Student: One methionine, on a helix of the target, touches several parts of the starting nanobody at once. The target is a VapC family toxin from a type II toxin-antitoxin system in Gammaproteobacteria.

Its sequence is: MTKVFLLDTHTFLWMVSDDVRLKAAEKHIMNAEQLYLSMASWWEIAIKINIGKSSYDYAELLTIAKKMHLDFLPITPQHGQTLLTLPFIHRDPFDRMLVAQAISEQIPLLTHDQTLTSYSSFVILF

The starting nanobody is: QVQLQESGGGLVQAGGSLRLSCAASGRPSLLLTMGWFRQAPGKEREFVAAIDDVTDKTKYVDSVKGRFTISRDNSKNTVYLEMNSLKPEDTAVYYCGARFGVRKDSGSASDYKYWGQGTQVTVSS

The two are predicted to dock like this:
């Protein structure tokens, strides 16, 4: 049984900062054989830094993700096709791409955002 | 699951030296900060030193600065504590700890998620 997860953007940043909210995901994260971080998350992080909504240093985050041995999940046309099938539950384009990638790749998305659970059984709330 | 195993403790005369090792297994790459704490009889576990995996920045409690050196060998997933000029007040069980993150003060034991079983250091006068 392979334990593989796709991280949402907040979960990755909480691993960087050791946020208390990470405690509920700790068992999933530490027992996983492979953890993915989407290019959608990197795009979201870059935008937030660029517009002043995040104080993280992008190059530092990239170094941290590599030290954690996270695998980077590229965005493909198949992921876009899957996104077209999603209901309009909310409007966050980054979260909707993460859900589409989880469905398309059959990789559970690990999130603390209860809203995302309505999209798919591939969304794992912690 | 991450496991931490300390070694290198023992009995030493005041002024002597010891090197403690903490070997990490079970996929420790997610735990970017490792540290050493110590606990003397009847006292709470206190911070000694920490090192972060990203910047190699180190922190020490004032009472050991200049005497103790923390270092790491990522090829072996091992953190070391070189203890020189040992004093009787350094006598304690030394514990290795590991935690997430690189942006917090490294000195709080409550932030460390995983602990070893400890190794006894005894410094005789």
């Amino acid at each position: 049984m392979t334990k593989v997860f796709l991280l949402d953007t907040h979960t990755f940043l909480w691993m960087v900062s050791d946020d208390v909210r990470l405690k509920a995901a700790e068992k999933h994260i530490m027992n996983a054989e492979q953890l993915y971080l989407s290019m959608a998350s990197w795009w979201e992080i870059a935008i937030k830094i660029n517009i002043g909504k995040s104080s993280y240093d992008y190059a530092e985050l990239l170094t941290i993700a590599k030290k954690m041995h996270l695998d980077f999940l590229p965005i493909t046309p198949q992921h876009g096709q899957t996104l077209l099938t999603l209901p309009f539950i909310h409007r966050d384009p980054f979260d909707r791409m993460l859900v589409a990638q989880a469905i398309s790749e059959q990789i559970p998305l690990l999130t603390h955002d209860q809203t995302l659970t309505s999209y798919s059984s591939f969304v794992i709330l912690f | 699951q991450v496991q931490l195993q300390e070694s290198g403790g023992g009995l030493v005369q005041a002024g002597g030296s010891l090197r403690l090792s903490c070997a990490a297994s079970g996929r420790p790459s997610l735990l970017l900060t490792m540290g050493w704490f110590r606990q003397a009889p009847g006292k709470e576990r206190e911070f000694v030193a920490a090192i972060d995996d990203v910047t190699d920045k180190t922190k020490y409690v004032d009472s050991v600065k200049g005497r103790f050196t923390i270092s790491r060998d990522n090829s072996k997933n091992t953190v070391y504590l070189e203890m020189n000029s040992l004093k009787p007040e350094d006598t304690a069980v030394y514990y290795c700890g590991a935690r997430f993150g690189v942006r917090k003060d490294s000195g709080s034991a409550s932030d460390y998620k995983y602990w070893g079983q400890g190794t006894q250091v005894t410094v005789s006068s």

What surrounds that methionine?

Tutor: Numbering sequentially along each chain, it is target M30, and it meets binder V2, L30, L31, F100 and Y114. The largely helical site combines nonpolar residues such as L22, I29, L35 and M68 with charged ones such as D18, E26 and K67. All structures and binding changes here come from predictions for each variant, and none is measured.

Student: What does the binder mutation G101E in CDR3 do?

Tutor: Computed binding goes down. G101 makes a backbone hydrogen bond with target M15, whereas glutamate lies against target S17 and D18. That bond disappears, along with those from binder V102 to target V16 and binder R27 to target E33, and the salt bridge from binder R99 to target D18. Glycine probably permits a close backbone approach, and another acid beside D18 may be repelled.

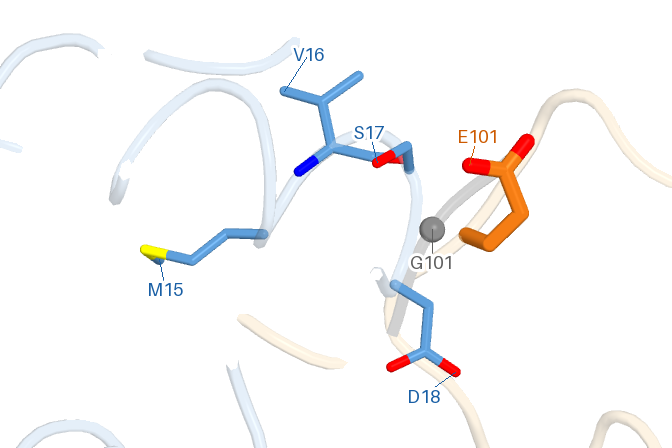
G101E near target M15, V16, S17 and D18, with the old side chain gray, the new one orange and target residues blue. These views use one predicted model apiece and draw its polar contacts as dashes; the discussion ignores those that don't recur across predictions.

Student: How about S29D in CDR1 with R103K in CDR3?

Tutor: The ranking is about the same. Binder position 29 stays against target M68 and H69, trading a hydrogen bond to the M68 backbone for one to H69. Lysine preserves the arginine's salt bridge with target E60. Similar interactions replace the old ones, and the starting design stays.

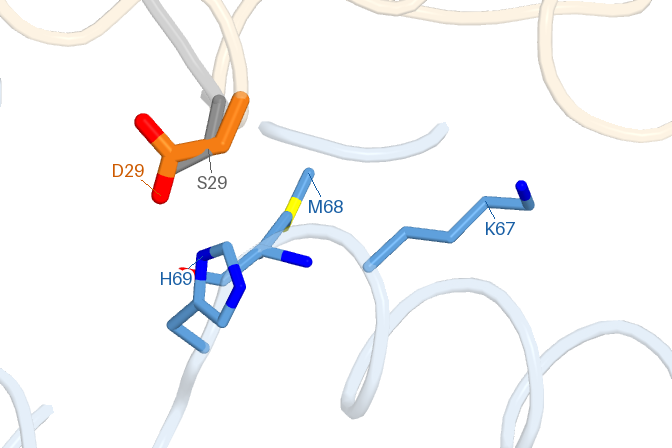
S29D with target K67, M68 and H69.

Student: And D53L in CDR2 together with R103F?

Tutor: The calculation favors this pair, which becomes the best design so far. Binder D53 only grazes target K67, but leucine rests against it, plausibly using the lysine's hydrocarbon stem. F103 gives up the salt bridge to target E60 and finds no lasting partner, while binder V102 gains contact with target I64. Added nonpolar contact may explain the gain, though neither mutation can be credited separately.

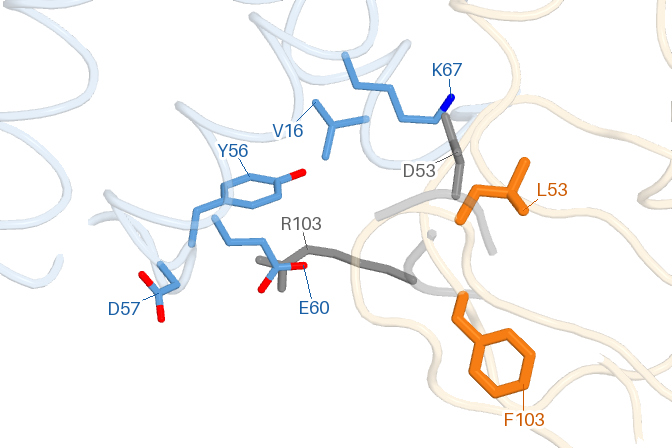
R103F and D53L with target V16, Y56, D57, E60 and K67.

Student: What does T55D in CDR2 do on that background?

Tutor: Computed binding hardly moves. The threonine just brushes target E60, and aspartate makes no persistent contact, so there seems little to lose or gain. T55 stays.

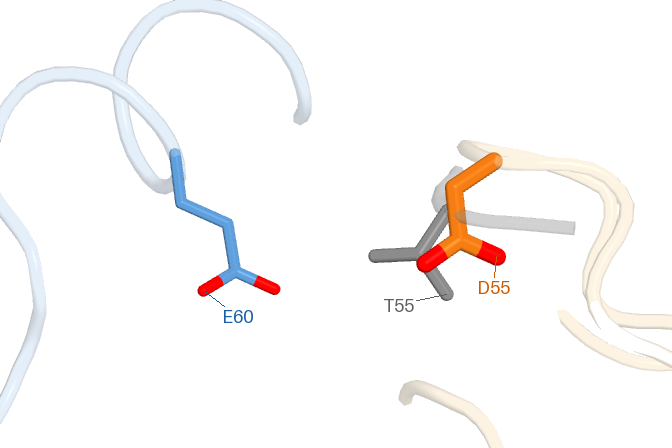
T55D with target E60.

Student: What about S29F and L30N, both in CDR1?

Tutor: That variant ranks far lower and is dropped. Binder L30 sits among target I29, M30, L35 and M68, while asparagine touches only M15. F29 keeps target H69 but leaves M68 for E33, Q34 and L35, and binder R27 loses its hydrogen bond to the target A32 backbone. Putting a polar group in a nonpolar cluster is a likely cause, but this trial cannot separate the mutations.

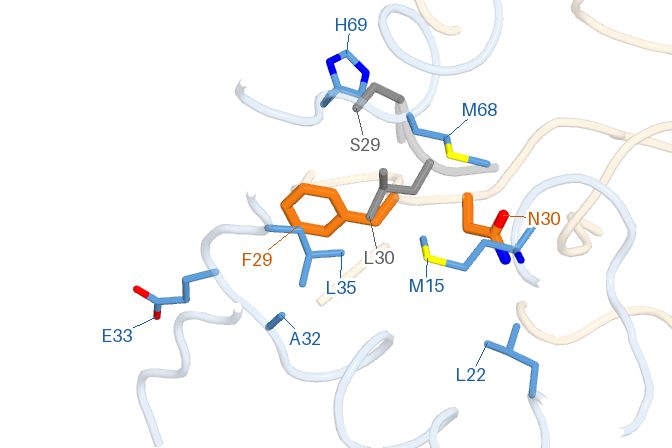
S29F and L30N with target M15, L22, A32, E33, L35, M68 and H69, the old binder overlaid on the new pose.

Student: How does G107D in CDR3 fare?

Tutor: Computed binding goes up, and D107 joins L53 and F103 in the best design so far. Neither glycine nor aspartate holds a contact with the target. Elsewhere, binder K104 replaces R99 as the salt bridge partner of target D18, and binder V102 leaves target I64. Aspartate is less flexible than glycine and may bias the loop's shape, so the benefit appears indirect.

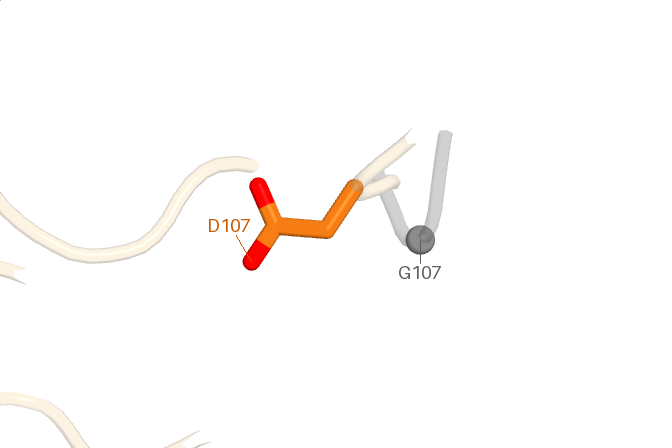
G107D, with no target residue near enough to draw.

Student: Suppose we combine T33I in CDR1 with F100M in CDR3.

Tutor: The calculation disfavors the combination, so it is not kept. Binder position 33 stays clear of the target either way. F100 spans target D18, L22, E26, I29 and M30; methionine retains only L22 and M30 and adds M15. The CDR1 backbone gains hydrogen bonds to target K67, but binder L31 leaves target M30 and the K104 salt bridge breaks. Either mutation could be driving this rearrangement.

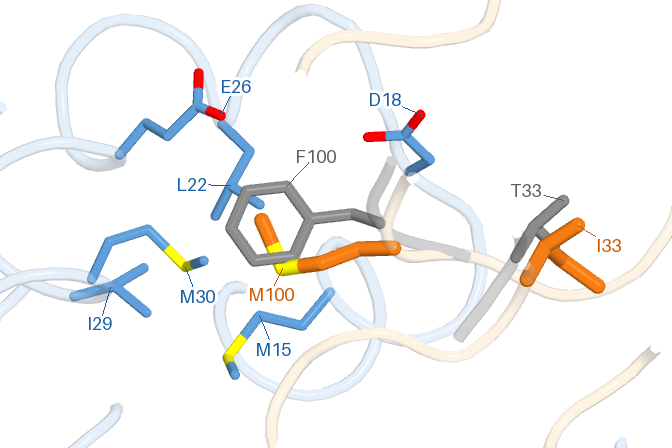
F100M and T33I with target M15, D18, L22, E26, I29 and M30.

Student: What happens with F100M alone?

Tutor: It ranks about level with the best design so far, which keeps F100. Methionine now covers target D18, L22, E26 and M30, missing only I29, and binder L31 again leaves target M30. A flexible nonpolar chain can apparently stand in for the ring. The previous loss therefore seems to involve T33I, by itself or in combination.

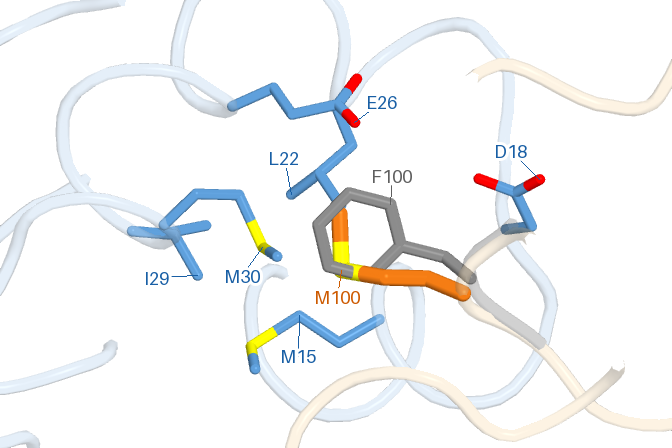
F100M with target M15, D18, L22, E26, I29 and M30.

Student: And L30N alone?

Tutor: Computed binding falls sharply, so the leucine stays. Asparagine touches target M15 and I29 and hydrogen bonds to the I29 backbone, but abandons target M30, L35 and M68. The residues are similar in size, which suggests that nonpolar character is what counts here and that the new bond cannot replace it. This mutation could account for the large drop with S29F too.

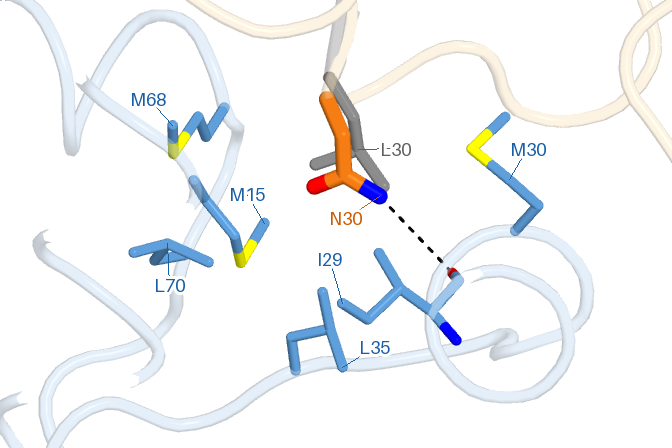
L30N with target M15, I29, M30, L35, M68 and L70.

Student: What do S106V and S108I do in CDR3?

Tutor: Together they rank lower and are set aside. Neither position engages the target before or after. Still, binder F100 loses target I29 and binder K104 loses target D18, while CDR1 gains contacts with target K67 and I64. Branched nonpolar side chains in place of serines may reshape the loop and shift the binder.

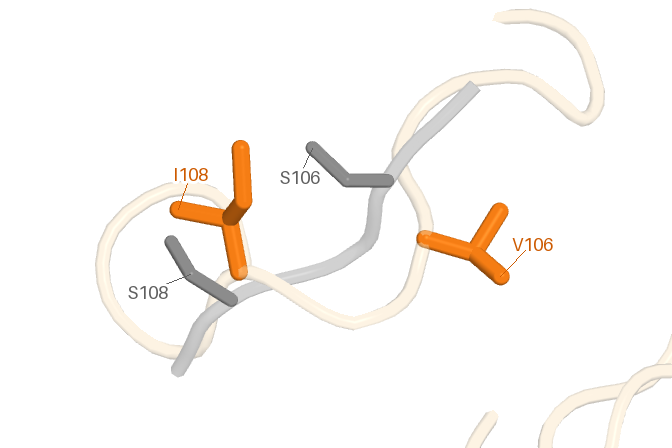
S106V and S108I, with the old binder overlaid on the new pose and no target residue within drawing range.

Student: What about T55D now that D107 is present?

Tutor: Again the calculation shows no real preference. Neither residue at binder position 55 reaches the target consistently, which fits the lack of effect. The threonine remains.

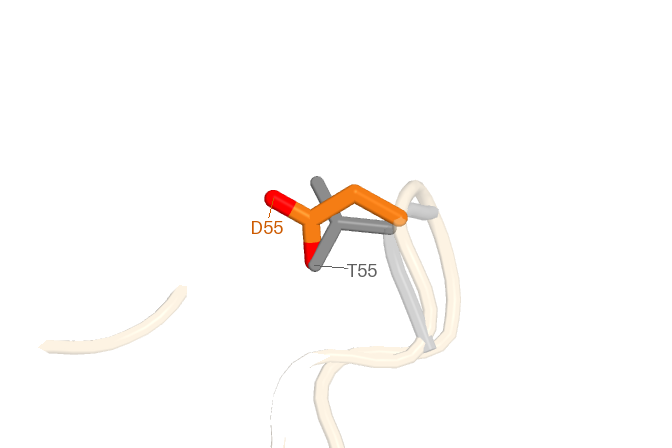
T55D, with no target residue close enough to show.

Student: How do D105P and A109P in CDR3 turn out?

Tutor: Computed binding goes down, and neither is carried forward. Both positions lack lasting target contacts, with or without proline. Binder R99 takes target D18 back from K104, binder V102 regains target I64, and binder L32 meets target K67. Proline restricts the backbone and removes its hydrogen bond donor, so the loop may be forced into a less suitable shape.

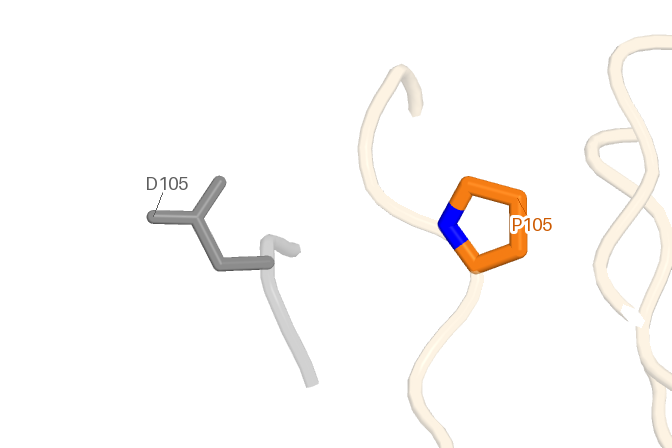
D105P, with the old binder overlaid on the new pose and no target residue near enough to draw.

Student: And S108I without a partner?

Tutor: The ranking is essentially unchanged, and S108 is retained. Isoleucine, like serine, stays off the target. That points to S106V, or the pairing, as the source of the earlier decline.

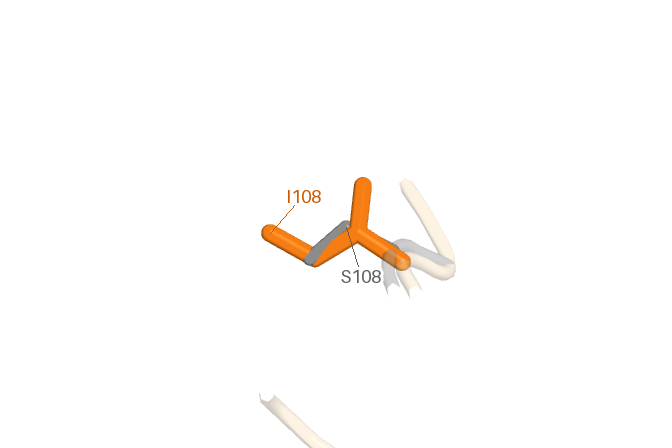
S108I, with no target residue within drawing range.

Student: What is the effect of Y114K in CDR3?

Tutor: It is disfavored by the calculation, so tyrosine stays. Lysine still touches target M30, as the tyrosine does, but binder V2 and L30 both lose that methionine, while binder V102 picks up target I64. The broad ring probably helps organize the cluster around M30 in a way that a slender, charged chain cannot.

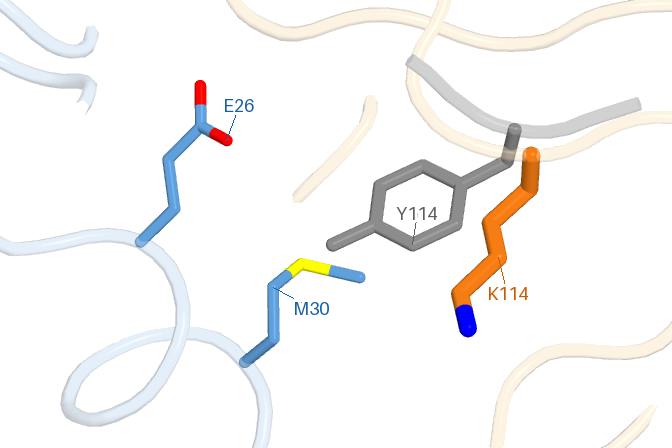
Y114K with target E26 and M30.

Student: What if F100M is paired with D105P?

Tutor: The design ranks far lower and is discarded. M100 loses target E26 and I29 and gains M15, while P105 remains away from the target. Binder G101 loses its backbone bond to target M15, L31 leaves target M30, and binder R99 and K113 replace K104 at target D18. Since F100M alone changes little and both D105P variants rank lower, the proline is the likelier cause, although it is never tested singly.

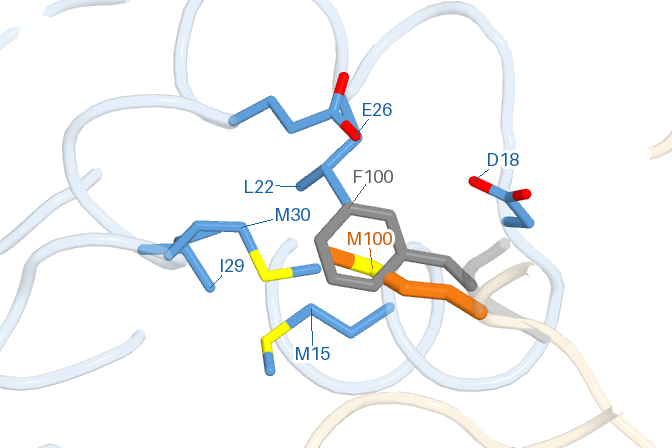
F100M with target M15, D18, L22, E26, I29 and M30.

Student: How about K113Y in CDR3?

Tutor: Computed binding holds about steady. Binder K113 lies against target E26, and tyrosine keeps that contact while adding target K23. The positive charge seems dispensable, but the extra contact brings no clear gain, so lysine stays.

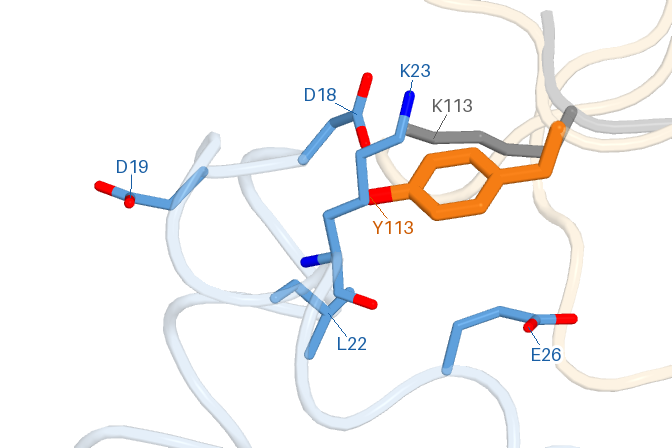
K113Y with target D18, D19, L22, K23 and E26.

Student: Which design is best overall?

Tutor: The one carrying D53L, R103F and G107D. It ranks far higher than the start, and its predicted interface is moderately confident.

Its sequence is: QVQLQESGGGLVQAGGSLRLSCAASGRPSLLLTMGWFRQAPGKEREFVAAIDLVTDKTKYVDSVKGRFTISRDNSKNTVYLEMNSLKPEDTAVYYCGARFGVFKDSDSASDYKYWGQGTQVTVSS

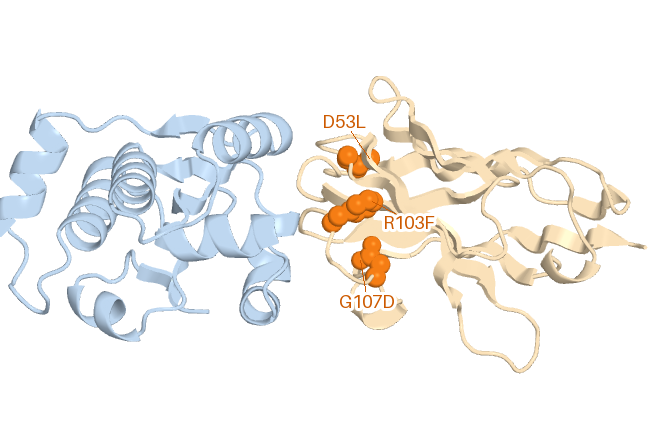
The final complex, with the target pale blue, the binder pale orange and side chains that differ from the start as orange spheres.

Student: So what does this target want from a binder?

Tutor: The predictions favor nonpolar cover around target M30. The clearest case is leucine at binder position 30, against target I29, M30, L35 and M68. Binder position 100 suits a large nonpolar side chain, with phenylalanine and methionine comparable, and position 114 prefers tyrosine to lysine. Glycine at binder 101 goes with the backbone bonds that it and V102 make to target M15 and V16.

Around that core, the calculation favors L53 and F103 as a pair, and D107, which accompanies a salt bridge from binder K104 to target D18. Binder positions 55, 108 and 113 tolerate the substitutions tried. The predictions argue against asparagine at 30, glutamate at 101 and lysine at 114. They also suggest caution with prolines in CDR3 and with T33I or S106V, since residues that never touch the target may still position those that do.